# An antibody Fv against a bacterial hydrogenase expression/formation protein

The target is a bacterial hydrogenase expression/formation protein: MFPELVQQLITTHHYPLLGESDVSEFINKHPYSVLFFCNDAKLFPETLDVAVILPELMSAFNGRIVPAIISRDDDMKVQRNYGFTTWPSLVFFKEGGYLGTISKVRDWDEYLDEIQTLIMSKPTTPPIKIALSQN

The starting Fv, numbered sequentially along each chain, is: VH: EVQLVQSGAEVKKPGSSVKVSCKASGYTFTSDYIHWVRQAPGQGLEWIGEINFESGIINYNQKFKDRATLTVDKSTSTAYMELSSLRSEDTAVYYCARNDLYISPYPVLDIWGQGTLVTVSS VL: DIQMTQSPSSVSASVGDRVTITCKASQGIGIYRAWYQQKPGKSPKLLIYAGDNLASGVPSRFSDSGSGTDFTLTISSLQPEDFATYFCQQTLFQPPTFGGGTKVEIK

Backbone model:
């Protein structure tokens, strides 16, 4: 189901593949973690660029950020919790708390700067659609 | 109370090896990095390397990568640093220190062991 | 490796004095720095990290200020327990590196 470059993250780099029910345990288990949302690489071809660079990004942070891949079947279910509408997306966490989302592709230096900023930040509430049911 | 307790002082001959232990007391934590830093007499601090207690991921200072070996024993909450091919300039106090990843993902060292003096003399 | 140049190497001061210790990094390190206090025969103790974050139990008379290349530890009103050696550290680049130390001595 995944393109070969994404599949290599699972088979070669041994990144966990998570469904919706696995996410809470994963992000609370690790001090810093990142979830990779791929969607359909035919619709979102930048997914392949992120798949290529993600192991190098993890190495640049000296193994402090633990990555996982969100299953294709649960991508849309999990995405609603974090309020992004663009793929690919990397969603970052600190001990279960949301830090932020990096969507599409960045240059190398931009990734480093943005990720450094996120991991030094305090957890915050993810952006969500404003519903008219609010008081 | 969280403490890091190190093994006792050692006197070694040039060319030999030393293995220093660092035991966590007051908690068992498996996600932290344990760092090793040395201080020669009257000198500053020099970073040797780090090891993640749970995963075993290691990063060495390039200067020491051929002579230093970092390990952990999860069952005893103990980290080890072995330095081989000892020279007189390796005479120093060797510290272990904790990098609590909740405090910082960068090597901010919030708890230090008491230090282990290693003397290398012929 | 990033060179951390710390000055002065020593300072004589009296209780109540304002003491400043300067550290210069050979490249920009942003806020990715820390300060440690070391008393004779003891291990270092974390004082400040990531710019202006005081470690647990560290009194507010300690502060960090400056740029990513030139930054300063300030002790606003020196106390008897503050006579020690102080080290800066950069935490951004591997290997993390330390300044040479500043000994704060009683005048």

All structures and effects on binding described here are computational predictions, not measurements.

## CDR-L3 and the salt bridge to target Arg64

The first substitution, VL Q94S, is predicted to be strongly affinity-reducing. In the starting design, which remains the parent, VL Gln94 in CDR-L3 only grazes target Asn62. With the shorter serine, the Fv can no longer be placed reliably on the target. So slight a contact does not explain so large a loss.

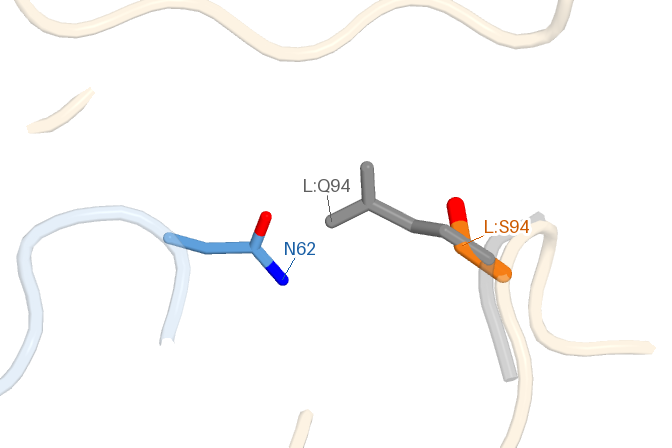
VL Q94S beside target Asn62, with the old side chain in gray, the new one in orange and target residues in blue. Dashes in these pictures mark polar contacts in a single prediction; the text goes by what most predictions agree on, which may be fewer bonds.

Computationally, the variant carrying VL L92G binds less well than the parent. VL Leu92, also in CDR-L3, just brushes Gln116 on a target helix, and the glycine variant has no dependable pose. There is little contact to lose, so the cost may come from a more flexible loop.

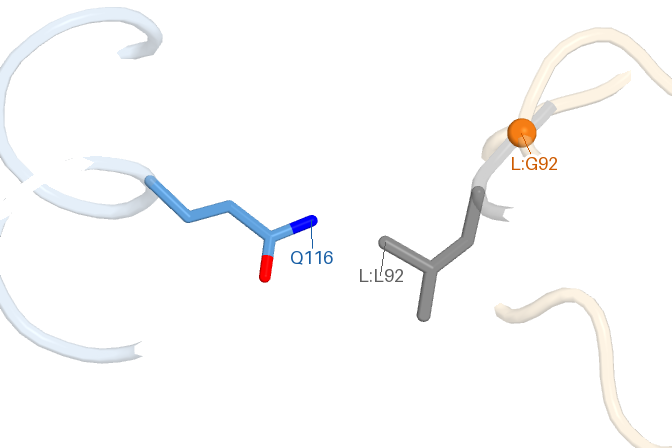
VL L92G beside target Gln116.

If VH E50D is made, binding is likely to be much poorer. VH Glu50 in CDR-H2 forms a salt bridge with Arg64 in a target loop. Aspartate keeps the charge but is a methylene shorter, and no convincing complex emerges. In this parent, the interface may be unable to accommodate the shorter reach.

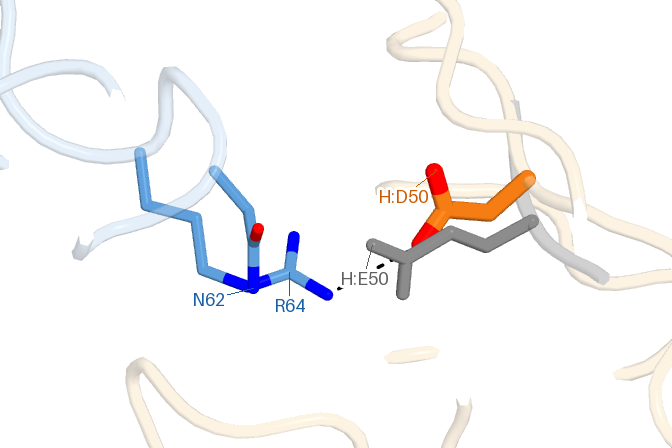
VH E50D with target Asn62 and Arg64.

The predicted outcome of VL L92F is a large loss of binding. The glancing contact of leucine with target Gln116 gives way to an uncertain pose. Since both removing and enlarging this side chain hurt, leucine may suit the local shape of CDR-L3, and it stays.

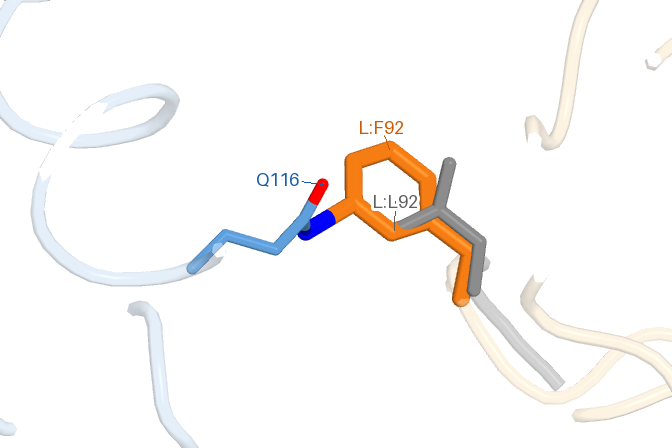
VL L92F beside target Gln116.

## CDR-H1 against the target's Asn62 to Arg64 loop

For the VH Y33N variant, predicted affinity falls sharply relative to the parent. VH Tyr33 hydrogen-bonds to the backbone of target Asn62 and lies against target Arg64. With asparagine, the binding mode is unresolved. A small amide probably cannot replace the broad face that a ring offers an arginine.

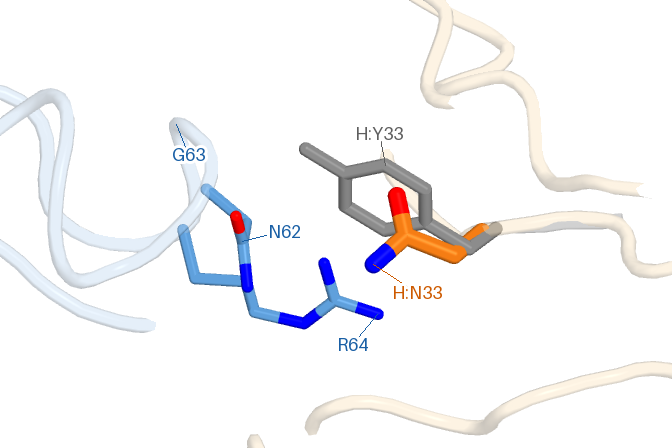
VH Y33N overlaid on the parent's pose, with target Asn62, Gly63 and Arg64.

VH Y33Q is also computed to be strongly affinity-reducing. Glutamine reaches farther than asparagine and can form hydrogen bonds, yet it too leaves the Fv without a reliable placement. Length and polarity seem a poor substitute for ring packing against target Arg64.

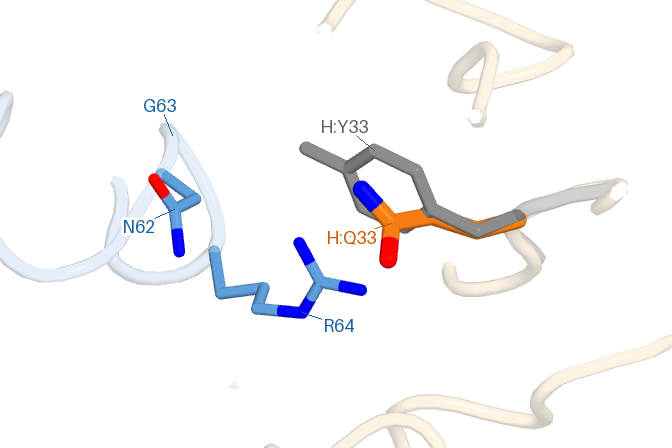
VH Y33Q overlaid on the parent's pose, with target Asn62, Gly63 and Arg64.

In the calculation, the variant carrying VH Y33F binds better than the parent and takes its place. Phenylalanine gives up the hydrogen bond to target Asn62, but stays against Arg64 and also rests on Gly63. Taken with the two amides, this suggests that the ring is the useful part of tyrosine here, and that it sits more comfortably on the loop without the hydroxyl.

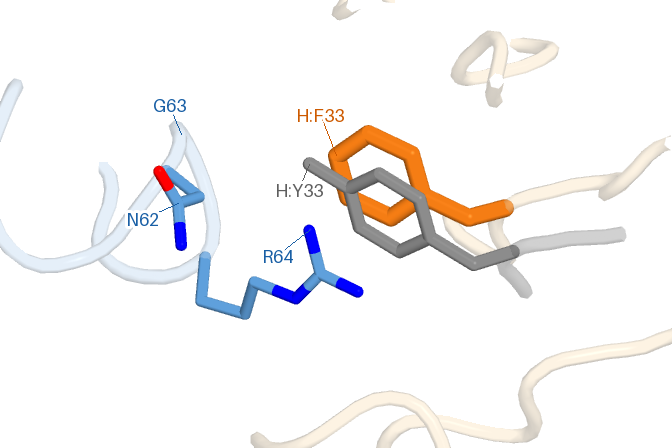
VH Y33F with target Asn62, Gly63 and Arg64.

## The CDR-H2 edge

With VH E54K, binding is expected to be far poorer. VH Glu54 makes only marginal contact with target Lys29, and the lysine variant yields no trustworthy complex. Charges interact without close packing, so repulsion between the two lysines is a plausible cause.

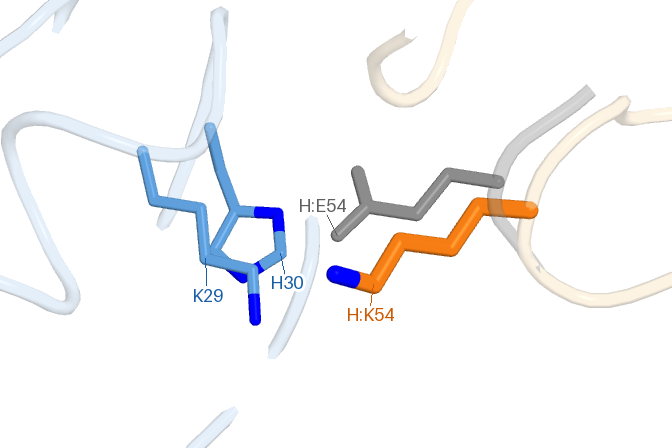
VH E54K near target Lys29 and His30.

The modelled outcome of VH N59R is a loss of binding. In the parent, VH Asn59 hydrogen-bonds to the backbone of target Asn62. Arginine reaches the backbone of target Ser59, and both hydrogen-bonds to Asn62 and lies against it. Elsewhere, however, VH Phe33 loses its packing with target Gly63, as does VH Leu101 with target Tyr32. The longer side chain may win its own contacts at the expense of the overall fit, and asparagine is kept.

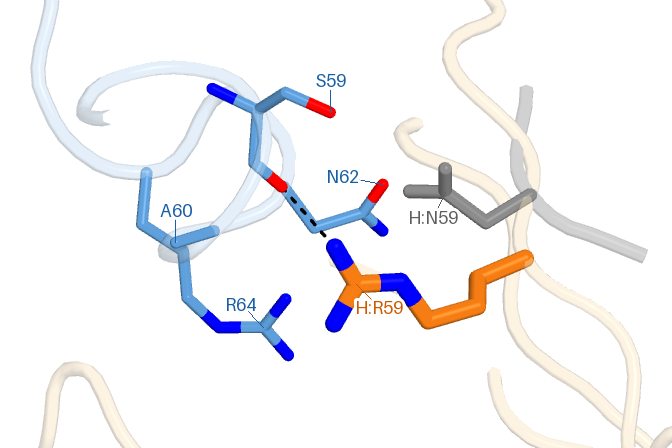
VH N59R with target Ser59, Ala60, Asn62 and Arg64.

## CDR-H3 and CDR-L1 around target Ile119 and Met120

For the VH P105E variant, computed affinity drops steeply. VH Pro105 in CDR-H3 nestles against target Tyr32, Ile119 and Met120, while its backbone hydrogen-bonds to target Arg64. Glutamate gives no well-defined pose, probably because a carboxylate must shed water to enter this largely nonpolar patch.

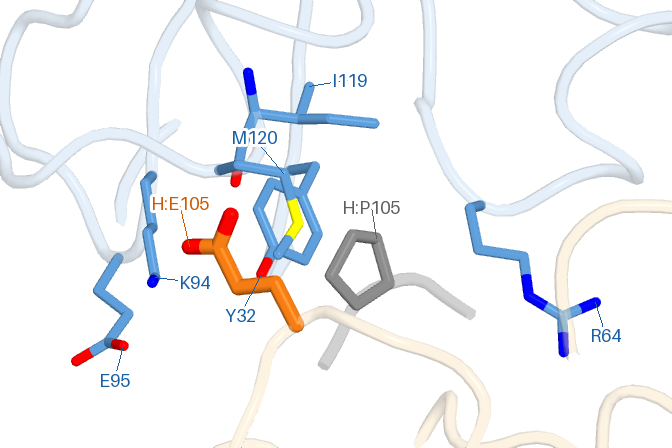
VH P105E overlaid on the parent's pose, with target residues including Tyr32, Arg64, Ile119 and Met120.

VL Y32L is predicted to be affinity-enhancing and joins VH Y33F in the parent. VL Tyr32 in CDR-L1 leans on target Met120, whereas leucine contacts both Met120 and Gln116, a helical turn away. The smaller, branched side chain may fit this helix face better. The gain comes even though VH Leu101 stops packing against target Tyr32.

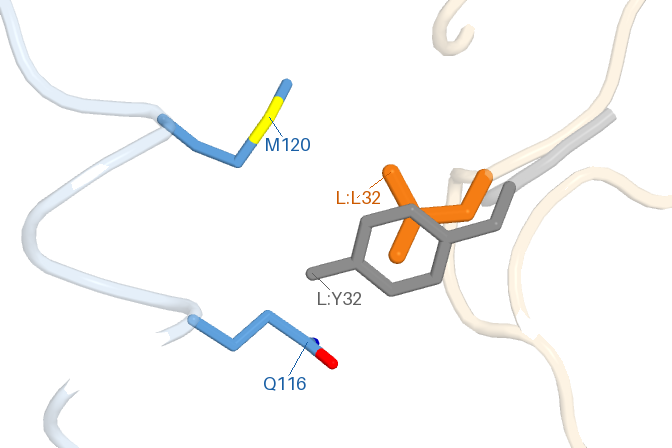
VL Y32L with target Gln116 and Met120.

Computationally, the variant carrying VH P105F binds far better than the parent, and the substitution is carried forward. Phenylalanine keeps the backbone hydrogen bond to target Arg64 and the packing with Tyr32 and Ile119. It leaves target Met120 but now also presses against Phe61, Arg64 and Ile65.

There are costs nearby: VH Leu101 loses its backbone hydrogen bond to target Tyr32, and VH Tyr106 comes away from target Ile119 and Met120. The ring appears to fill a hydrophobic recess that proline only covers, which would outweigh those losses.

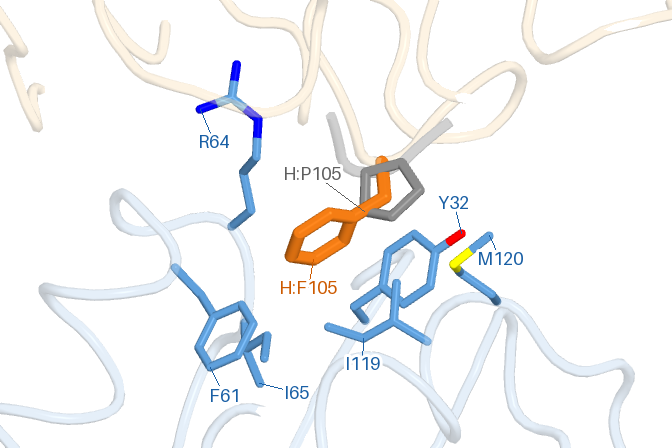
VH P105F with target Tyr32, Phe61, Arg64, Ile65, Ile119 and Met120.

## The VH side chains surrounding target Arg64

If VH L101D is made, binding is likely to be much weaker. VH Leu101 in CDR-H3 now lies against target Pro31 and Arg64. An acid might seem a natural partner for that arginine, but the aspartate variant cannot be placed with confidence. The position seems to call for nonpolar bulk.

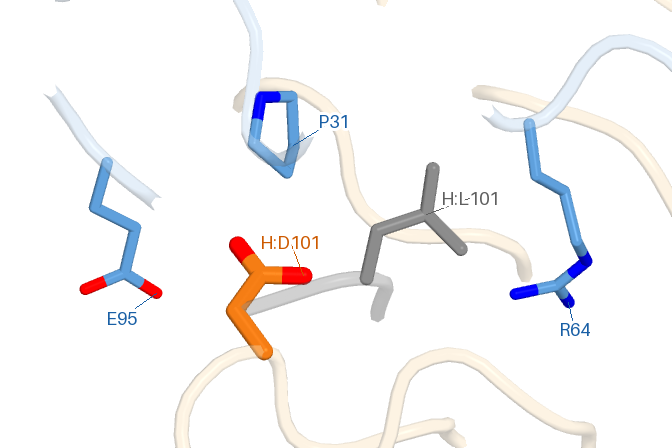
VH L101D with target Pro31, Arg64 and Glu95.

On the current parent, the predicted outcome of VH E50D is essentially no change, so glutamate stays. Aspartate preserves the salt bridge to target Arg64, and VH His35 gains a hydrogen bond to the same arginine. This substitution is very costly in the starting design, so an interface better anchored elsewhere may tolerate the shorter acid. No variant isolates which of the intervening substitutions allows that.

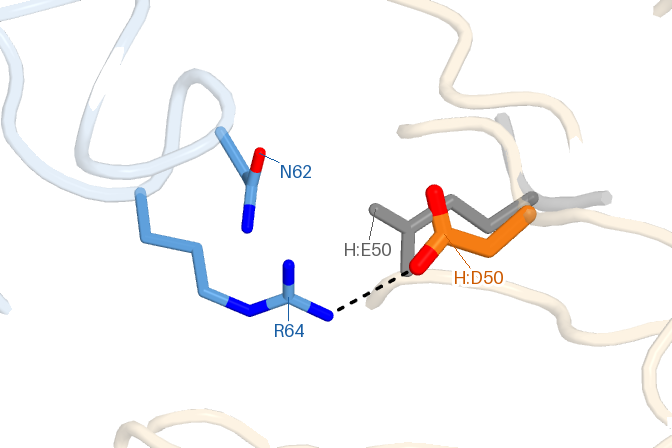
VH E50D with target Asn62 and Arg64.

For the VH F105L variant, modelled affinity falls far below the parent's. Leucine retains the backbone hydrogen bond to target Arg64 and the packing with Tyr32, Arg64, Ile65 and Ile119, but misses Phe61. VH Tyr106 regains target Ile119 without making up the difference. Hydrophobicity alone seems insufficient, and the ring's size and its contact with target Phe61 probably matter.

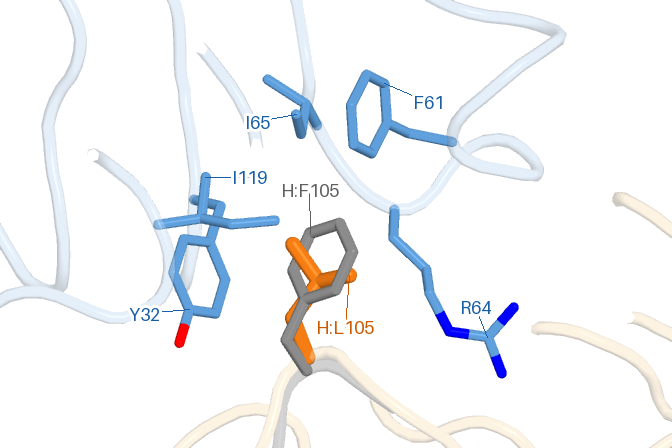
VH F105L with target Tyr32, Phe61, Arg64, Ile65 and Ile119.

VH L101P is predicted to be strongly affinity-reducing. Proline still touches target Pro31 but lacks leucine's contact with Arg64. New packing of VH Tyr106 against target Met120 and a hydrogen bond from VL Gln94 to target Asn62 do not compensate. Like aspartate, proline probably lacks the nonpolar reach needed here, and it may also reshape the loop.

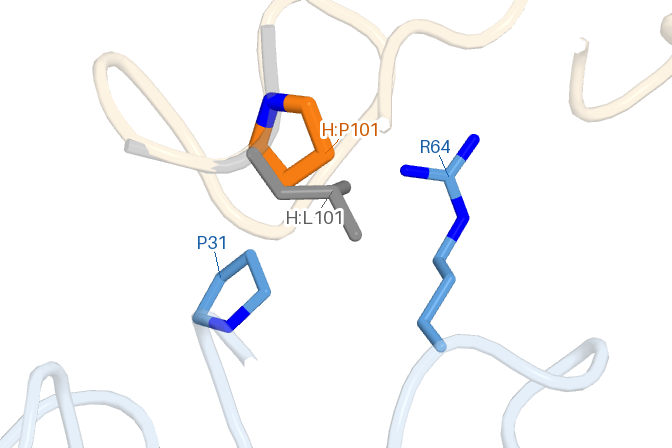
VH L101P with target Pro31 and Arg64.

## The interface as a whole

The best design carries VH Y33F, VH P105F and VL Y32L, and is predicted to bind far better than the start. Its sequence is: VH: EVQLVQSGAEVKKPGSSVKVSCKASGYTFTSDFIHWVRQAPGQGLEWIGEINFESGIINYNQKFKDRATLTVDKSTSTAYMELSSLRSEDTAVYYCARNDLYISFYPVLDIWGQGTLVTVSS VL: DIQMTQSPSSVSASVGDRVTITCKASQGIGILRAWYQQKPGKSPKLLIYAGDNLASGVPSRFSDSGSGTDFTLTISSLQPEDFATYFCQQTLFQPPTFGGGTKVEIK

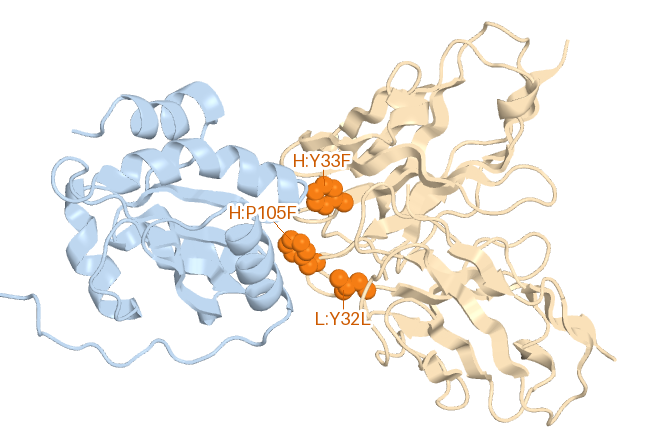
The whole final complex, with the target in pale blue, the binder in pale orange and the side chains that differ from the start as orange spheres.

The predictions favor a binder that surrounds target Arg64, with an acid at VH 50, a hydrogen bond from VH Asn99, a phenyl ring at VH 33 and leucine at VH 101. They strongly favor phenylalanine at VH 105, whose backbone holds the same arginine while its ring sits among target Tyr32, Phe61, Ile65 and Ile119.

Around this core, VH Ser31, Leu101 and Tyr102 cover target Pro31, while VH Ile57 and Asn59 meet target Gly63 and Asn62, respectively. Leucine is preferred to tyrosine at VL 32, although in the final complex it is the neighboring VL Ile31 that rests on target Met120.

The predictions disfavor acids at VH 101 or 105, proline at VH 101, leucine in place of the ring at VH 105, amides at VH 33, lysine at VH 54 and arginine at VH 59. They also favor keeping VL Leu92 and Gln94, however lightly these touch the target.